The target is a DUF2283 domain-containing protein from a Chloroflexota bacterium, shown as what may be a single domain: MMLIEYDPEADALYIRLTKDESGHGEVSHTRELDEQRRVDIGEADEVIGVEILWASQGFTLAGLPQRREIGEALNSLGTFASVS

The starting binder is a nanobody (VHH): QVQLVESGGGLVQAGGSLRLSCAASGRTDSLKAMGWFRQAQGKEREFVATIRWFVGNTYYTNSVKGRFTISRDDATNTVYLQMNSLKPEDTAIYYCAASNKEVRSDSDLGDVADYWGQGTQVTVSS

Here is the predicted structure of the unmutated complex.
């Protein structure tokens, strides 16, 4: 199950891509795709999650790992616009 | 409005293990992250580990990776630090910290922590 957290004060969206609480979410480093989108990377180069800044202003899913699954999860919530 | 109480410190031989606990009380429903810091005698306080509360991401300083594990228990608003393969250089006062603000997953929490515990001593003898 993909976990999604939105912080309205920071206008930041976090999408956890590892599947459950027993999957380690240990972050080794972070890679910026652009000024708005960051990818957290684990020690085995696995993607832990994605952070989207200024999420209420729109964002694209282009280039994100698990793009289709992220899009489906966001559509289920019905709360965010994305720009492709 | 949040109080943090550490426990579980003590004296342990090198190679041993300890588990620290930090119980949060008060208005804990606004907490976004918790973590552990340590301060050895004569040194600056240093970051050890952070856990983001809702999404569960963890981040560690390099010197403890593979040996320490931060975890949480939502039901009791408690975070733990499981410390394995302890070394004399791990000797320090360990502090729990918490924030109402989101932190980057690779952040040490130190600039944004709103609440701090009083600390618990860990001593690792050779």
């Amino acid at each position: 199950m993909m976990l999604i957290e939105y912080d309205p004060e920071a206008d930041a969206l976090y999408i956890r891509l590892t599947k459950d609480e027993s999957g380690h979410g240990e972050v080794s480093h972070t890679r910026e795709l652009d000024e708005q989108r960051r990818v957290d990377i684990g020690e085995a180069d696995e993607v832990i999650g994605v952070e989207i800044l200024w999420a209420s202003q729109g964002f694209t899913l282009a280039g994100l790992p698990q793009r289709r699954e992220i899009g489906e999860a966001l559509n289920s919530l019905g709360t965010f616009a994305s720009v492709s | 409005q949040v109080q943090l109480v550490e426990s579980g410190g003590g004296l342990v031989q090198a190679g041993g293990s300890l588990r620290l606990s930090c119980a949060a009380s008060g208005r804990t429903d606004s907490l976004k992250a918790m973590g552990w810091f340590r301060q050895a005698q004569g040194k600056e306080r240093e970051f050890v580990a952070t856990i983001r509360w809702f999404v569960g991401n963890t981040y560690y300083t390099n010197s403890v990776k593979g040996r320490f594990t931060i975890s949480r228990d939502d039901a009791t608003n408690t975070v733990y630090l499981q410390m394995n393969s302890l070394k004399p250089e791990d000797t320090a006062i360990y502090y729990c910290a918490a924030s109402n603000k989101e932190v980057r997953s690779d952040s040490d929490l130190g600039d944004v922590a709103d609440y701090w515990g009083q600390g618990t001593q860990v001593t690792v003898s050779s």

Residues are numbered sequentially along each chain, with no antibody numbering scheme. The site is built largely from the target's strands, which present Y14 and I48, the acidic E5, D7, D40 and E51, and the basic R16 and R38. A target loop adds G25, E26 and V27. The binder's CDR2 lies against Y14 and this loop, with T58 making backbone hydrogen bonds to the target's G25 and V27, while CDR3 reaches the target's D7, R38 and D40. All structures here are computed, and so is every verdict on whether a change strengthens, weakens or maintains binding; nothing is measured.

The first variant is D108Y, at a CDR3 aspartate that has no consistent contact with the target. Predicted binding is unchanged, and the starting design remains the current lead. The tyrosine finds no lasting partner either, which probably explains why so different a side chain makes no difference.

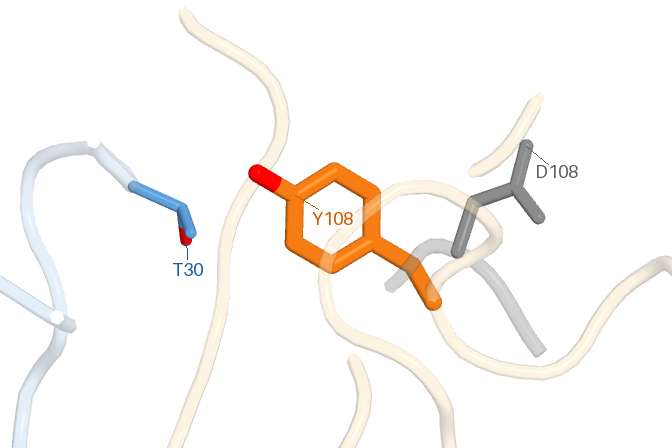
D108Y near the target's T30, with the old binder laid onto the new pose; in the close-ups, the old side chain is gray, the new one orange and target residues blue. Throughout, dashed lines are the polar contacts of just the one model drawn; some don't hold up in repeat predictions, and the text doesn't count them.

F54I replaces a CDR2 phenylalanine that rests against the target's E5. The variant is level with the current lead by the score and is not kept. Isoleucine lies against E5 too, and a salt bridge appears between the binder's D106 and the target's R38. The contact with E5 does not seem to need an aromatic ring.

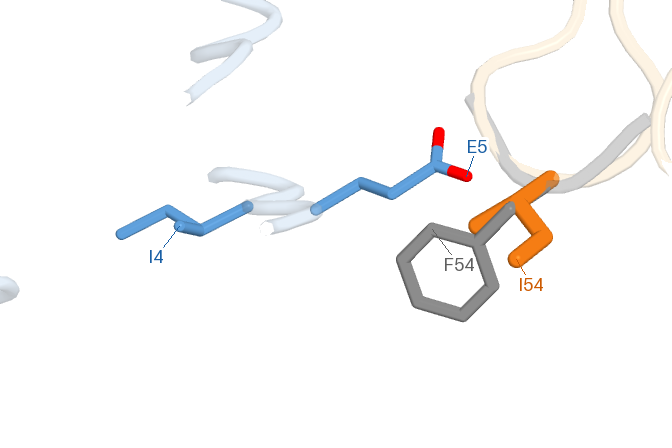
F54I with the target's I4 and E5.

Y59F removes the hydroxyl from a CDR2 tyrosine that leans on the target's V27. The result is a poorer predicted binder, and the tyrosine stays. The variant cannot be placed on the target with confidence, so there are no new contacts to interpret. Since only the hydroxyl differs, a polar role for it is plausible, although the starting contacts do not show one.

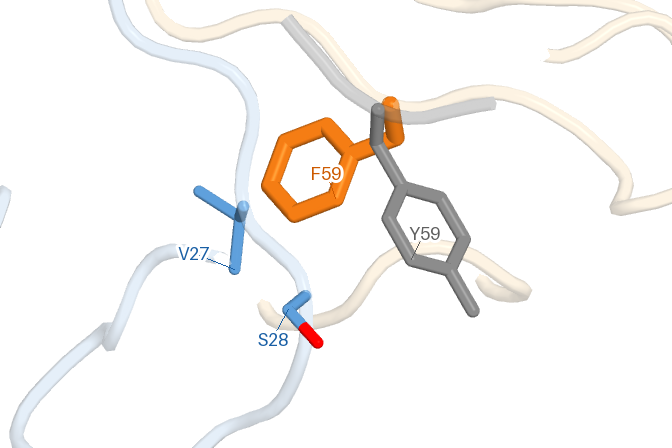
Y59F with the target's V27 and S28.

In CDR1, K32N replaces a lysine that only grazes the target's E5 and D7. Predicted binding is reduced, so the replacement is dropped. Again the model gives no reliable binding position. A long, positive side chain can attract carboxylates without touching them closely, and the shorter, neutral asparagine may forfeit that attraction.

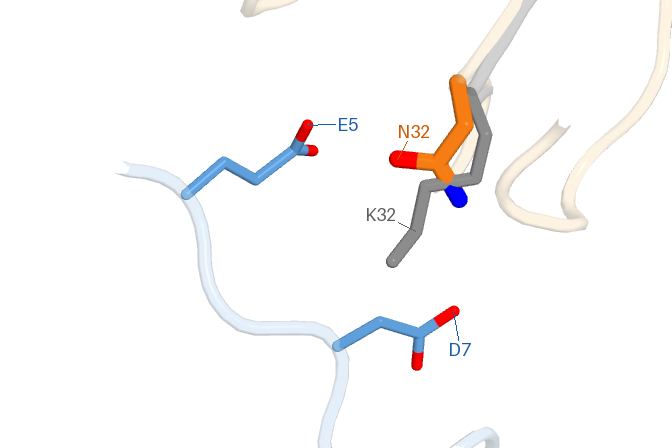
K32N with the target's E5 and D7, the variant laid onto the earlier design's pose.

N57V changes a CDR2 asparagine that hydrogen-bonds to the target's Y14 and R16 and sits against Y14 and V27. This variant is far superior by the score and becomes the current lead. Valine gives up the hydrogen bonds and nestles against the target's Y14, R16 and I48. An aromatic ring, an isoleucine and the carbon stem of an arginine can together form a nonpolar surface, which likely suits valine better than an amide. Burying a polar group costs its hydrogen bonds to water, so those it makes at an interface are not always a net gain.

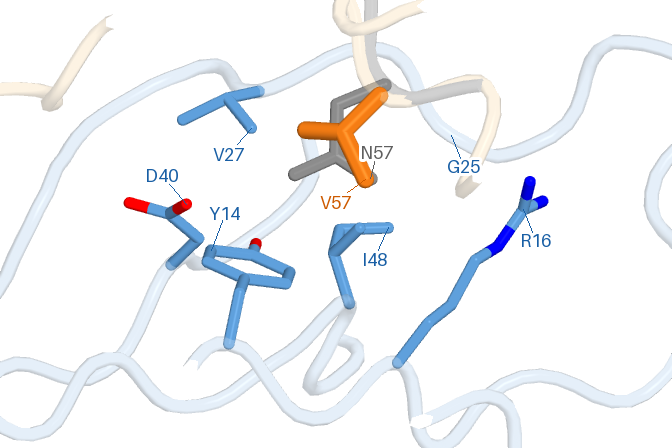
N57V with the target's Y14, R16, V27 and I48 among the surrounding residues.

With V57 in place, D106R reverses the charge of a CDR3 aspartate that brushes the target's R38 and L53. The variant is inferior by the score and is set aside. The new arginine sits close to the target's R38, and the binder's R104 loses its contact with the target's L53. Repulsion between the positive charges at binder position 106 and target R38 is the likely cause.

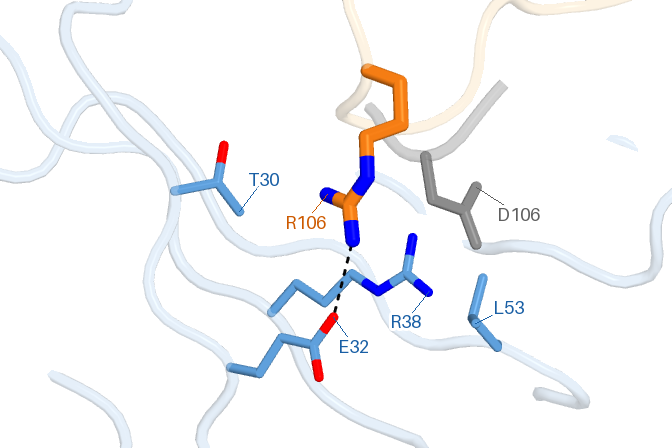
D106R with the target's T30, E32, R38 and L53.

R104Y replaces the CDR3 arginine that, in the current lead, lies along the target's L53. Predicted binding is greatly reduced, and R104 is retained. The tyrosine settles against the target's A12 and E51 instead. Meanwhile the binder's R52 switches its salt bridge from the target's E51 to E5, and the binder's S105 loses its hydrogen bond to E51. The ring appears to disturb the polar network around that glutamate, at a cost its own packing does not repay.

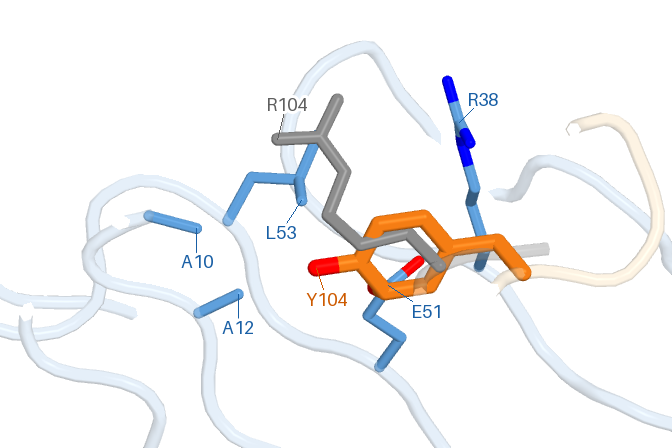
R104Y with the target's A10, A12, R38, E51 and L53.

V55A trims a CDR2 valine whose side chain touches the target's Y14 and R16 and whose backbone hydrogen-bonds to R16. It yields a much poorer predicted binder and is discarded. No trustworthy arrangement of the complex emerges. Alanine has the same backbone groups to offer, so the loss probably comes from the missing methyl groups, which cover the target surface and may also steady the loop.

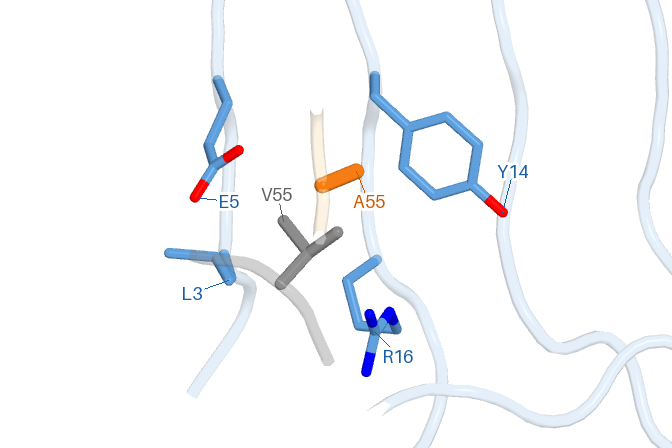
V55A with the target's L3, E5, Y14 and R16.

F54I now returns in the V57 background, where the phenylalanine touches the target's L3 as well as E5. Predicted binding is improved, and the current lead becomes F54I/N57V. Isoleucine keeps the contact with E5, while the binder's V55 picks up the one with L3. The binder's R104 also comes close to the target's like-charged R38. The smaller side chain may let CDR2 settle more snugly once V57 is present, though the contacts do not fully explain the gain. A replacement that is neutral in one background can thus help in another.

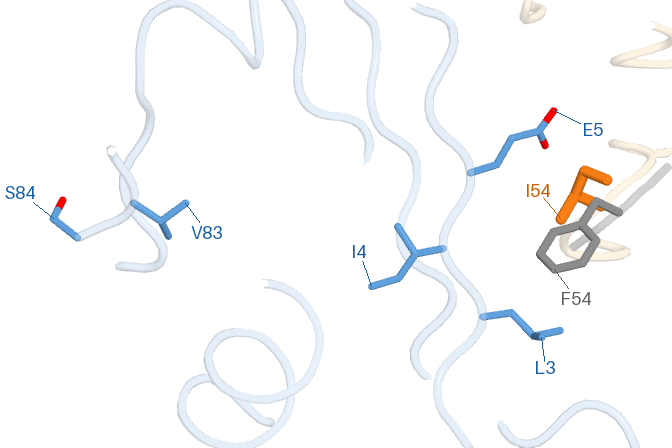
F54I in the V57 background, with the target's L3, I4, E5, V83 and S84.

V57P puts proline in place of the binder valine seated on the target's Y14, R16 and I48. The variant is far inferior by the score, so the current lead stands. Its position on the target is uncertain. Proline is nonpolar, but it lacks a backbone NH and restricts the shape of the chain, which could upset the neighbouring T58 and its backbone pairing with the target loop.

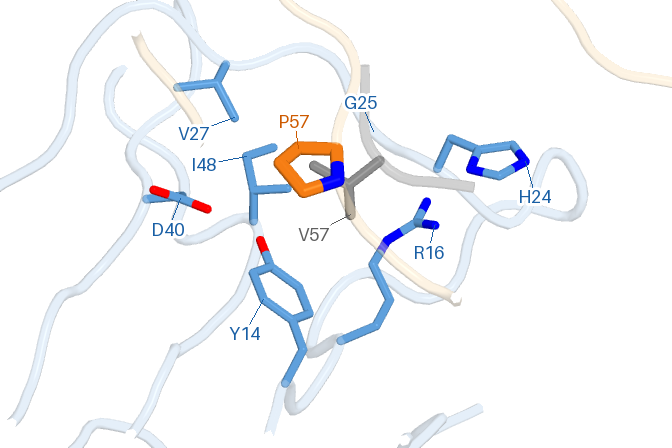
V57P with the target's Y14, R16, G25, V27 and I48 among the surrounding residues.

V57D offers an aspartate to the same target patch of Y14, R16 and I48. Predicted binding falls steeply, and valine is kept. This complex also cannot be modelled with confidence. Although the target's R16 might seem to invite an acid, a carboxylate here would probably have to shed water against nonpolar groups, with the target's acidic D40 nearby.

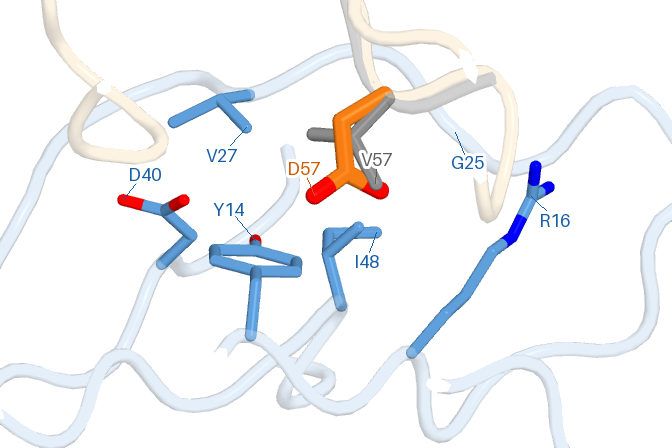
V57D with the target's Y14, R16, D40 and I48 among the surrounding residues, the variant laid onto the earlier design's pose.

R52K replaces a CDR2 arginine that lies on the target's Y14 and forms a salt bridge with the target's E51. Predicted binding is about the same, and the current lead keeps its arginine. Lysine holds the Y14 contact without the salt bridge. Elsewhere, the binder's V55 gains a backbone hydrogen bond to the target's E5, and the binder's R104 moves away from the target's R38 to touch and hydrogen-bond with A10. The binder's D106 loses its salt bridge to R38. These shifts may cancel out, and they suggest that a long, positive side chain on Y14 matters more than the particular pairing with E51.

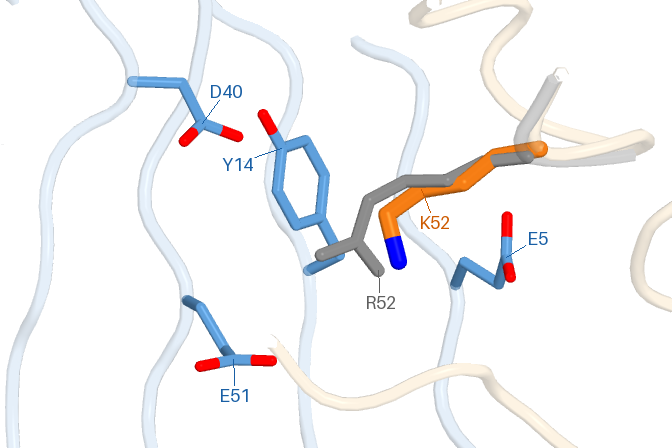
R52K with the target's E5, Y14, D40 and E51.

E102Y changes a CDR3 glutamate that presses against the target's E5 and D7, with its charge close to that of E5 and its backbone hydrogen-bonded to D7. This is a much better predicted binder, and it takes over as the current lead. The tyrosine spreads across the target's E5, D7, A10, A12 and E51 and hydrogen-bonds to E51. The binder's K32 gains a salt bridge with the target's D7, and the binder's G56 gains a backbone hydrogen bond to the target's R16, although V55 no longer packs against that arginine. The replacement likely helps both by removing an acid from acidic surroundings and by covering the small alanines with a broad ring that has a polar tip.

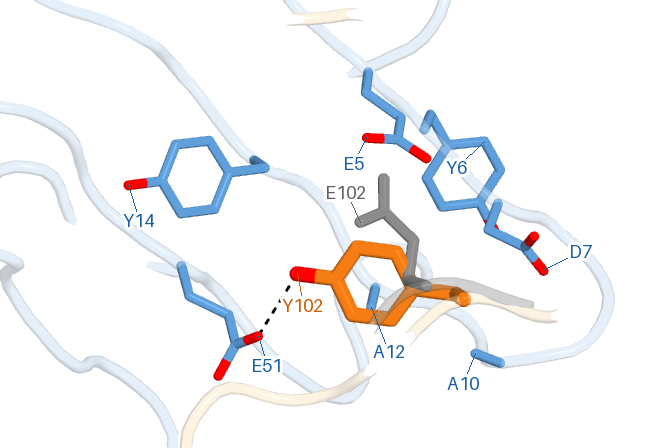
E102Y with the target's E5, D7, A10, A12 and E51 among the surrounding residues.

V57I adds a carbon to the binder valine that contacts the target's Y14, R16 and I48. The score puts it on a par with the current lead, which stays as it is. Isoleucine keeps Y14 and R16 and touches the target's G25 in place of I48. Taken with the asparagine, proline and aspartate results, this suggests that the position suits a branched, nonpolar side chain and gains nothing from the extra length.

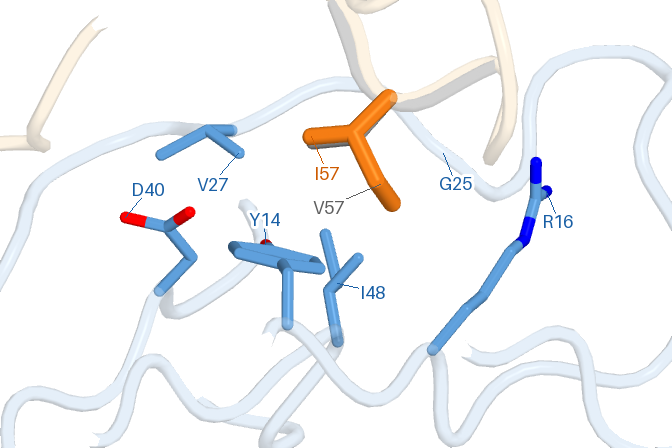
V57I with the target's Y14, R16, G25 and I48 among the surrounding residues.

Y102L substitutes leucine for the binder tyrosine that spans the target's E5, D7, A10, A12 and E51 and hydrogen-bonds to E51. Predicted binding is sharply reduced, so the tyrosine remains. Leucine touches E5, D7 and A12 and makes a backbone hydrogen bond to D7, but reaches neither A10 nor E51. The binder's K32 keeps only a packing contact with D7, and its S105 loses the hydrogen bond to E51. New contacts, between the binder's R104 and E51 and between its V55 and the target's R16, do not make up for this. Leucine is as uncharged as tyrosine, so the benefit of Y102 probably goes beyond removing repulsion, though the ring and hydroxyl are not tested separately.

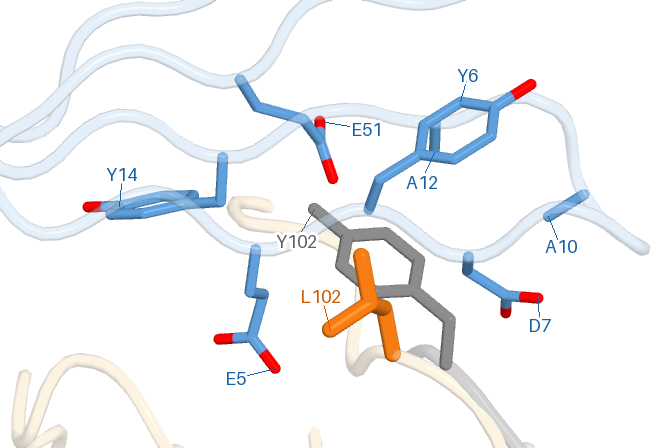
Y102L with the target's E5, D7, A10, A12 and E51 among the surrounding residues.

R52H brings histidine to the binder position where arginine rests on the target's Y14 and pairs with E51. The variant ranks far below the current lead by the score and is not adopted. Histidine makes no stable contact with the target. The binder's V57 loses its contact with the target's R16, and its T58 and Y59 lose hydrogen bonds to the target's G25 and D40. CDR3 makes new contacts with the target's E51, D40 and T30, apparently without compensating. Given that lysine is tolerated in the previous lead, histidine is probably too short and too weakly charged to hold this part of CDR2 in place.

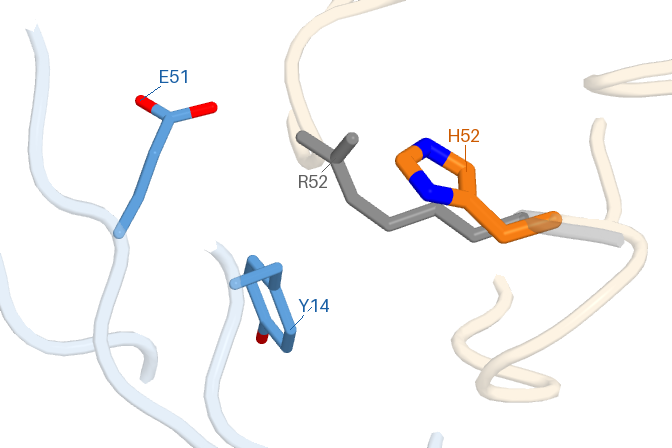
R52H with the target's Y14 and E51.

The best design overall is F54I/N57V/E102Y, a far better predicted binder than the starting nanobody, with a confidently modelled interface: QVQLVESGGGLVQAGGSLRLSCAASGRTDSLKAMGWFRQAQGKEREFVATIRWIVGVTYYTNSVKGRFTISRDDATNTVYLQMNSLKPEDTAIYYCAASNKYVRSDSDLGDVADYWGQGTQVTVSS

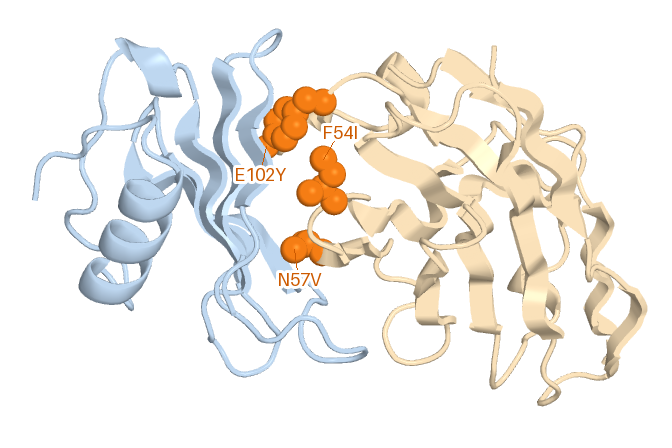
The whole final complex, with the target pale blue, the binder pale orange and the side chains that differ from the start as orange spheres.

Around the target's Y14, R16 and I48, the predictions favor compact, branched, nonpolar side chains from CDR2: valine at binder position 55 and valine or isoleucine at 57. Isoleucine at 54, against the target's E5, is preferred to phenylalanine once V57 is present. Position 52 is best served by a long, positive side chain, arginine or lysine, lying on the target's Y14. Alongside, the modelled complex relies on T58 pairing its backbone with the target's G25 and V27, and on a tyrosine at 59, whose hydrogen bond to the target's D40 in the final design may explain its advantage over phenylalanine.

At the acidic patch formed by the target's E5, D7 and E51, the predictions favor tyrosine at binder position 102, covering the target's A10 and A12 and bonding to E51, with lysine at 32 facing D7. They also favor keeping R104 against the target's L53, S105 bonded to E51 and D106 opposite R38, while position 108 appears to matter little.

The predictions argue against charges that match their target neighbours at binder positions 102 and 106, polar residues or proline at 57, and a tyrosine at 104 that intrudes on the target's E51. They likewise disfavor the shorter side chains that give up reach or coverage: asparagine at 32, histidine at 52, alanine at 55 and leucine at 102.